The target is shikimate kinase from Armatimonadota.

Target sequence: MVTSLTPNLVLVGFMGSGKSTIGRRCAHDLGYGFVDTDSIIEAQERTSVAEIFAARGESGFRDLETAAVEEAASRDHRVIATGGGAVLRQSNREALRRTGIVIWLRITPEEIVARCGDGRTRPLLARSEDRLERVTALLQEREPAYAAAAHRQVCSTGLTRREAAQRVLRVYDELKRTWCLPAPSAP

Starting binder sequence: QSSESFEEFLDSFLDYAQKVNPNLTKDEFYELFAEYQKKKNYVLSSEDKEYFPEMMQIAYYDFKKKNQ

Predicted complex (target, then binder):
């Protein structure tokens, strides 16, 4: 009957967007708990994501991911960082939106390539002249799911992690005001 | 124990996988990776876990592309 008045803050986005780093900073500033769906999966399975993929394949990983999303969304006052593919399932998008404000951390393919490997190593994504094309294609494939999940997007390209977190918090506070709309004026 | 980035570790794995069997299926590739990771005692950071599925997709495409 009465729903929570304090929605979770949910960060979705592609690799290199900084979901976990930005999410942890947001959690500190809000005084919320921080959870990561991939860490929930590993804790529940008591093994690594690589071993889960090997034993269960991608399909089985996605089933465990759905359970982790439900666990993450089951409480309030959380900042939830999702794995990059968690929003591919509609049921996961619905669960996250039911108890949280979902913000898509957007990032350009160019920034993804620049950020992978901390800029000091040559990451796998930067070894090929076609690297940018592969990242762009995969991101384009994922973007409809991010868009379907998100209440708002925040572009993190060119921002420090502090700046991105501040922008996320500003958007969250704005959207939170409408999350629990005042009752209409009584006639 | 490794000081390698995940990307560097994947590059080493791709070379290893090619030597083991250049015609691995996707599931066999994932199984071989898990064995290799365990053998090398490589530990994924929390940040690497965030996009492990995407990195494995890219790694498998690179693996298959080398065999064309």
């Amino acid at each position: 009957m009465v729903t929570s008045l304090t929605p979770n803050l949910v960060l979705v986005g592609f690799m290199g967007s900084g979901k976990s780093t930005i999410g942890r900073r947001c959690a500190h500033d809000l005084g919320y708990g921080f959870v990561d769906t991939d860490s929930i999966i590993e804790a529940q399975e008591r093994t690594s994501v690589a071993e889960i993929f090997a034993a269960r394949g991608e399909s089985g990983f996605r089933d465990l991911e759905t359970a982790a999303v439900e666990e993450a969304a089951s409480r309030d006052h959380r900042v939830i960082a999702t794995g990059g593919g968690a929003v591919l399932r509609q049921s996961n998008r619905e669960a996250l939106r039911r108890t949280g404000i979902v913000i898509w951390l957007r990032i350009t393919p160019e920034e993804i390539v620049a950020r992978c490997g901390d800029g000091r190593t040559r990451p796998l994504l930067a070894r090929s002249e076609d690297r940018l094309e592969r990242v762009t294609a995969l991101l384009q494939e994922r973007e409809p799911a991010y868009a379907a999940a998100a209440h708002r997007q925040v572009c993190s390209t060119g921002l420090t992690r502090r700046e991105a977190a501040q922008r996320v918090l500003r958007v969250y506070d704005e959207l939170k005001r409408t999350w629990c709309l005042p009752a209409p004026s009584a006639p | 124990q490794s000081s390698e980035s995940f990307e560097e570790f994947l590059d080493s794995f791709l070379d290893y996988a090619q030597k083991v069997n250049p015609n691995l299926t996707k599931d066999e590739f994932y199984e071989l990776f898990a064995e290799y990771q365990k053998k090398k005692n490589y530990v994924l950071s929390s940040e690497d876990k965030e996009y492990f599925p995407e990195m494995m997709q890219i790694a498998y495409y690179d693996f298959k592309k080398k065999n064309q």

All structures and binding effects described here are computed predictions, and none has been measured.

Problem: The starting binder is the first working design. It has no reliable pose on the target, so Glu50, in its third helix, has no assignable contacts. How does E50Y fare?

Solution: The candidate ranks about the same and is set aside. Trading a charge for an aromatic ring leaves the binder's placement just as uncertain.

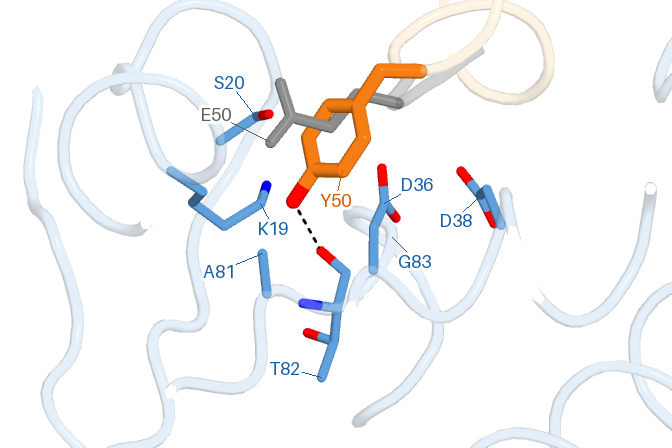
E50Y near target Lys19, Ser20 and Asp38, with the old side chain in gray, the new one in orange and target residues in blue. Each close-up shows one of several predicted models, with close polar atoms joined by dashes; the text goes by what most predictions agree on, which may be fewer bonds.

Problem: Binder Ser5 lies in a loop, and Phe52 and Glu54 lie in helix 3, all without known target partners. What does S5G/F52Y/E54F do?

Solution: Predicted binding is weaker, and the mutations are dropped. The pose remains unresolved, and the loss cannot be assigned to any one of the three.

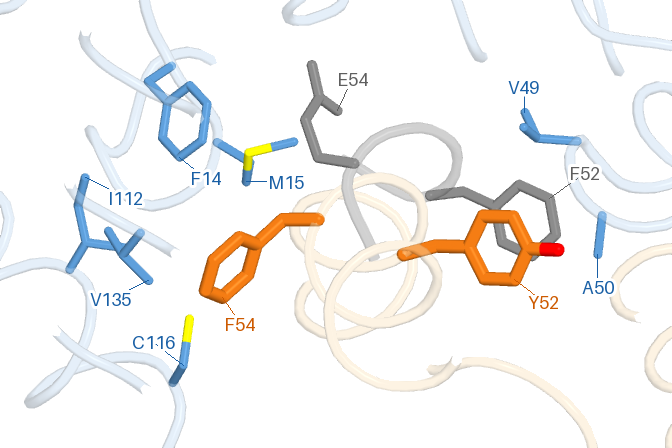
F52Y and E54F with target residues including Phe14, Met15, Val49 and Ala50.

Problem: E7D/L10Q/K49D shortens an acid and makes a leucine polar in the binder's first helix, and reverses a charge in its third. The old residues have no established contacts. How does it compare?

Solution: It ranks worse, so the starting design stays. With neither version convincingly docked, contacts offer no explanation.

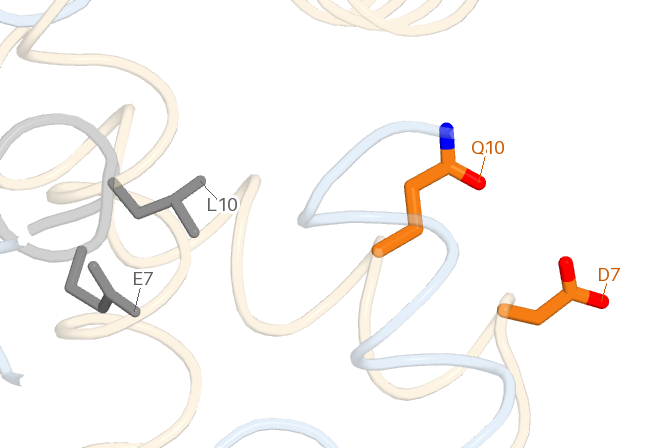
E7D and L10Q, with the old binder laid onto the new pose and no target residue close enough to draw.

Problem: Binder Asp11, in helix 1, likewise has no defined partner. What happens with D11Y?

Solution: Predicted binding is essentially unchanged, and Asp11 remains. The larger side chain does not settle the binder on a site.

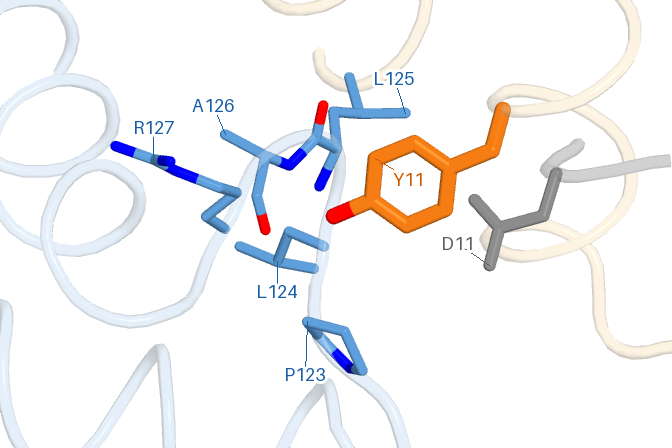
D11Y beside the target stretch from Pro123 to Arg127.

Problem: Pro53 sits within the binder's third helix, with no contacts that can be trusted. What is the effect of P53D?

Solution: This candidate is a better predicted binder and becomes the working design. A credible pose appears, in which Asp53 forms salt bridges with target Arg62 and Arg142, despite lying close to the like charge of target Glu58. Pairing with the arginines probably anchors the binder. Removing proline, which cannot donate a backbone hydrogen bond, may also steady the helix.

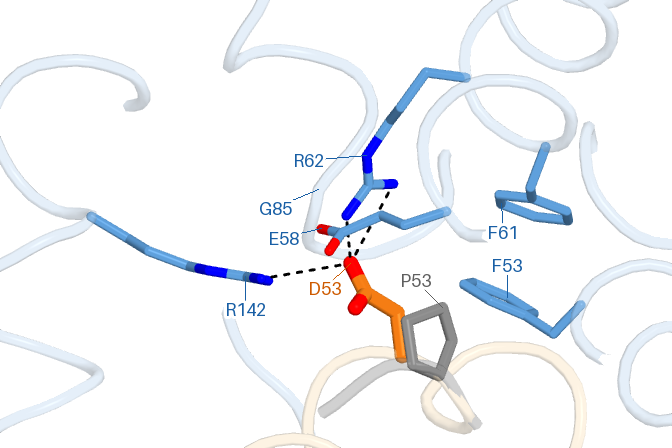
P53D among target Phe53, Glu58, Arg62 and Arg142.

Problem: In this pose, binder Glu54 lies against target Phe14, Met15 and Leu138, hydrogen-bonds to the Met15 backbone and forms a salt bridge with Arg142. How does E54Y perform?

Solution: It ranks far worse and is discarded. The model can no longer place the binder reliably. Tyrosine might seem suited to those hydrophobic neighbors, but the site probably needs a carboxylate that can both accept the backbone hydrogen bond and pair with the arginine.

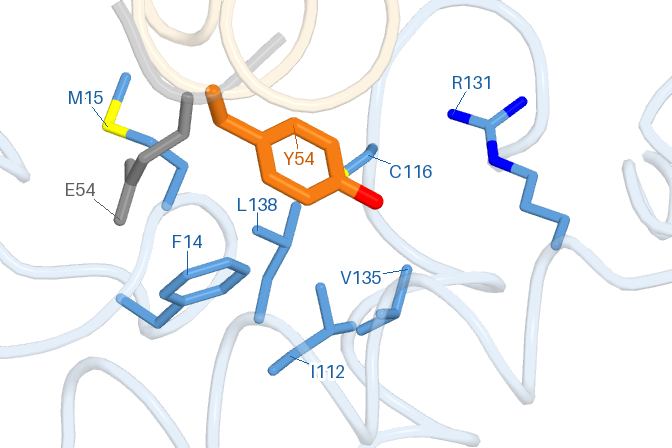
E54Y with target residues including Phe14, Met15 and Leu138.

Problem: In binder helix 2, Glu31 rests on target Ala54, while Ala34 grazes target Ala50, Glu51 and Ala54. In helix 3, Asp62 packs against target Arg134 and forms a salt bridge with it. What comes of E31L/A34K/D62K?

Solution: The candidate is predicted to bind much more weakly and is not kept. It has no dependable pose. Putting lysine opposite Arg134 could turn attraction into repulsion, though either helix 2 mutation may also contribute.

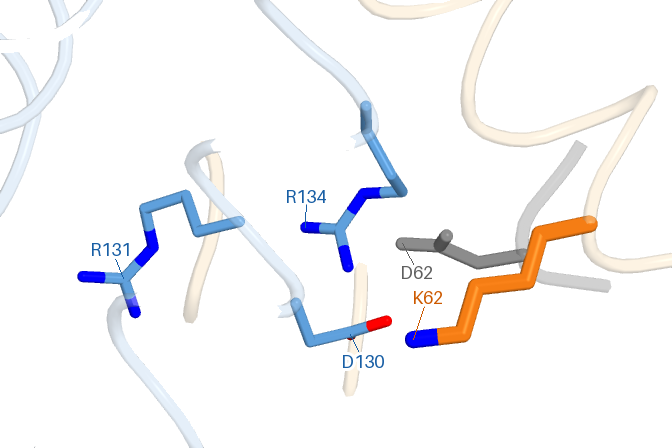
D62K near target Asp130, Arg131 and Arg134.

Problem: Binder Phe52, in helix 3, covers target Val49, Ala50 and Phe53. Where does F52L rank?

Solution: Far worse, so Phe52 stays. The docking becomes uncertain again. Leucine is also hydrophobic, which suggests that this patch needs the reach and flat face of an aromatic ring.

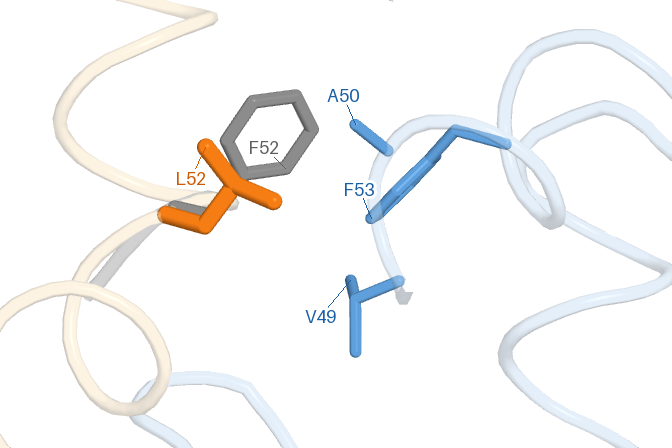
F52L facing target Val49, Ala50 and Phe53.

Problem: Binder Glu8, in helix 1, touches Leu124 in a target loop. What does E8Y do?

Solution: The ranking hardly moves, and the mutation is left out. Tyr8 leans on target Pro123 instead, apparently exchanging one loop contact for another of similar value.

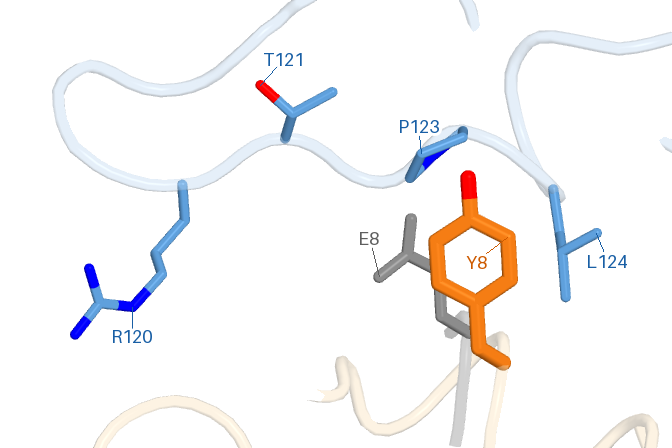
E8Y alongside target Arg120, Thr121, Pro123 and Leu124.

Problem: Binder Ala34 makes only glancing contact with target Ala50, Glu51 and Ala54. How does A34V fare on its own?

Solution: Predicted binding stays about level, and the working design is unchanged. Valine sits more fully against those same residues, and binder Asp11 picks up target Leu124. However, binder Glu7 loses target Leu125 and binder Ile58 loses target Leu138, so the gains and losses may cancel.

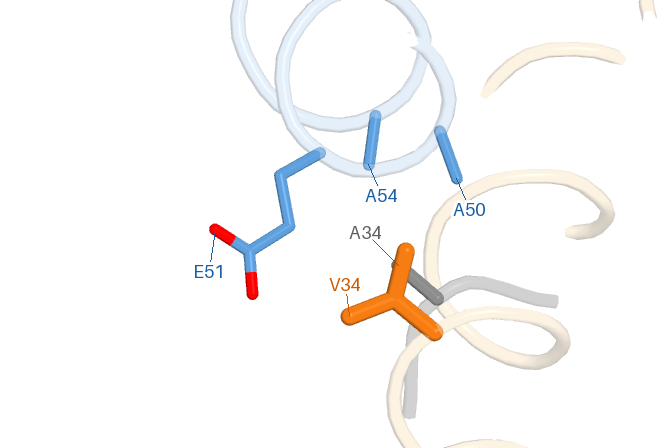
A34V opposite target Ala50, Glu51 and Ala54.

Problem: Binder Tyr61, in helix 3, lies against target Arg134. What follows from Y61E?

Solution: The result is a poorer predicted binder, and it is dropped. No reliable pose remains, even though glutamate could in principle pair with arginine. This position probably serves better as an uncharged packing surface, with neighboring binder Asp62 already supplying the charge.

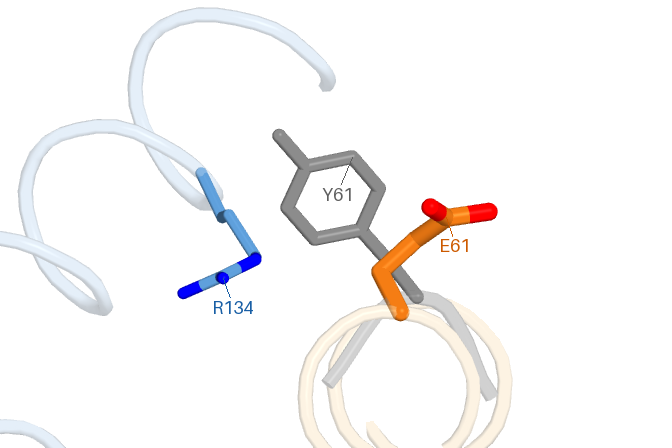
Y61E next to target Arg134.

Problem: F52Y, earlier part of a triple mutation, now comes alone. It adds a hydroxyl to the binder ring that contacts target Val49, Ala50 and Phe53. How does it compare?

Solution: It ranks better and is carried forward. Tyr52 keeps the same partners, consistent with a preference for an aromatic ring here. The contacts do not explain the gain, since the only addition brings binder Asp53 near another acid, target Glu65. A mutation from a poorer combination can thus help in a different background.

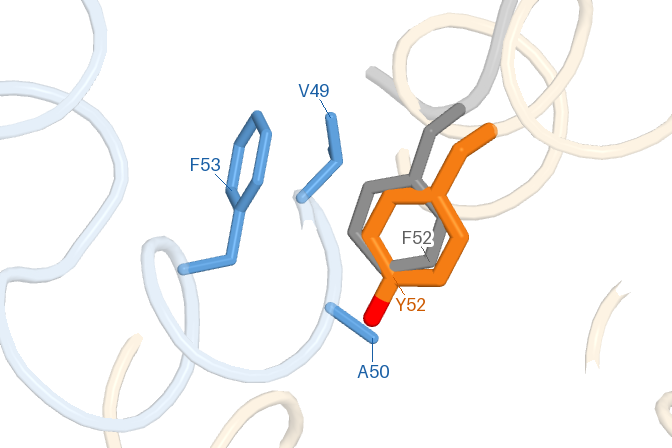
F52Y against target Val49, Ala50 and Phe53.

Problem: Binder Tyr30, in helix 2, packs against target Phe53 and Glu58. What is the effect of Y30L?

Solution: Predicted binding is much weaker, so Tyr30 is retained. Leucine still reaches Phe53 but not Glu58, and a new contact between binder Ile58 and target Met15 does not compensate. The smaller side chain probably covers the target's Phe53 region less well than a ring does.

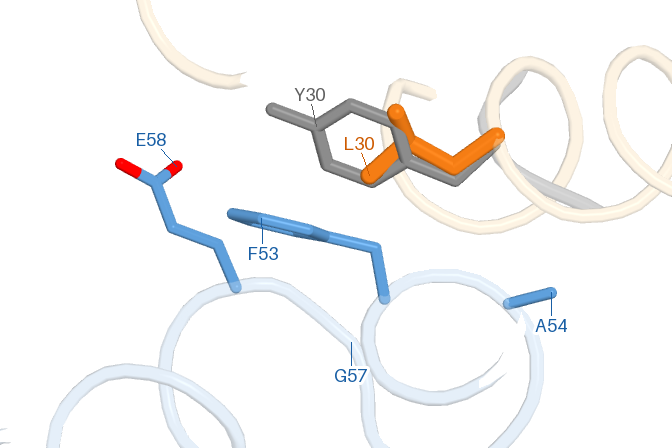
Y30L near target Phe53, Ala54, Gly57 and Glu58.

Problem: Binder Tyr51, in helix 3, rests on the target loop residues Met15 and Gly16. How does Y51N perform?

Solution: The candidate is predicted to bind more tightly and becomes the working design. Asn51 keeps the Met15 contact and gives up Gly16. Elsewhere, binder Ile58 reaches Met15, and binder Asp53 is no longer close to target Glu65. A smaller residue may let the helix seat more comfortably against this loop.

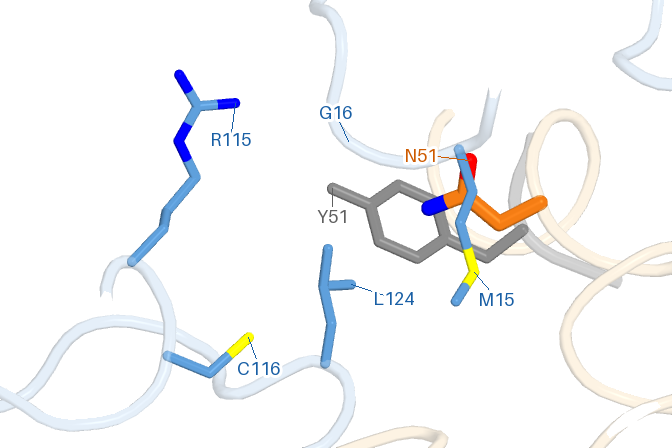
Y51N with target residues including Met15 and Gly16.

Problem: Binder Ala34 now brushes target Ala50 and Ala54, binder Gln57 in helix 3 hydrogen-bonds to target Glu58, and binder Tyr61 packs on target Arg134. What does A34V/Q57S/Y61M do?

Solution: It ranks better, and all three mutations are kept. Val34 fits against target Ala50, Glu51 and Ala54. Ser57 gives up the hydrogen bond and lightly contacts target Leu138 and Arg142, while Met61 lies on both Arg134 and Leu138. Added nonpolar packing may outweigh the lost bond, but no single mutation can take the credit, and A34V alone made little difference in an earlier design.

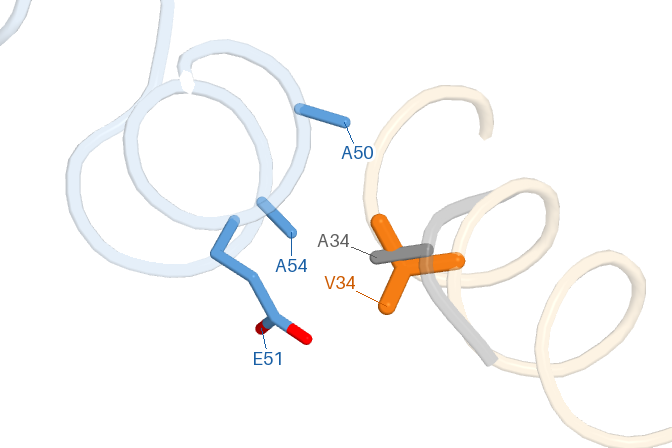
A34V beside target Ala50, Glu51 and Ala54.

The best design overall carries A34V/Y51N/F52Y/P53D/Q57S/Y61M. It ranks far better than the start, and its interface is predicted with confidence.

Final binder sequence: QSSESFEEFLDSFLDYAQKVNPNLTKDEFYELFVEYQKKKNYVLSSEDKENYDEMMSIAYMDFKKKNQ

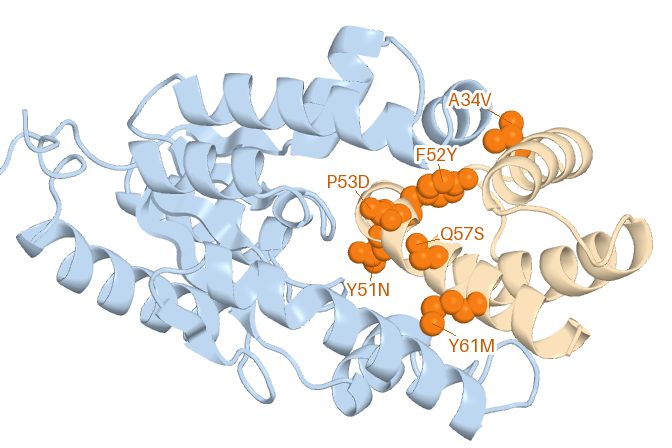
The final complex, with the target in pale blue, the binder in pale orange and side chains that differ from the start as orange spheres.

Against this target, the predictions favor an interface built around binder helix 3, with acids facing the target's arginines. Binder Asp53 pairs with Arg62 and Arg142, and binder Glu54 engages Arg142 and the Met15 backbone. Binder Asp62 pairs with Arg134, although its importance is not tested in isolation.

They also favor aromatic rings at binder positions 30 and 52, around target Phe53, with tyrosine preferred to phenylalanine at 52. Position 51 does better with a compact asparagine beside target Met15, and position 61 appears to suit an uncharged side chain that can pack on Arg134. Valine at 34 and serine at 57 are supported only in combination with methionine at 61. In the final model, binder Ile58 adds packing on target Val135 and Leu138, and helix 1 rests on target Leu124 and Leu125.

The predictions argue against proline at binder position 53, an aromatic replacement for Glu54, leucine at 30 or 52, glutamate at 61 and, less certainly, lysine at 62.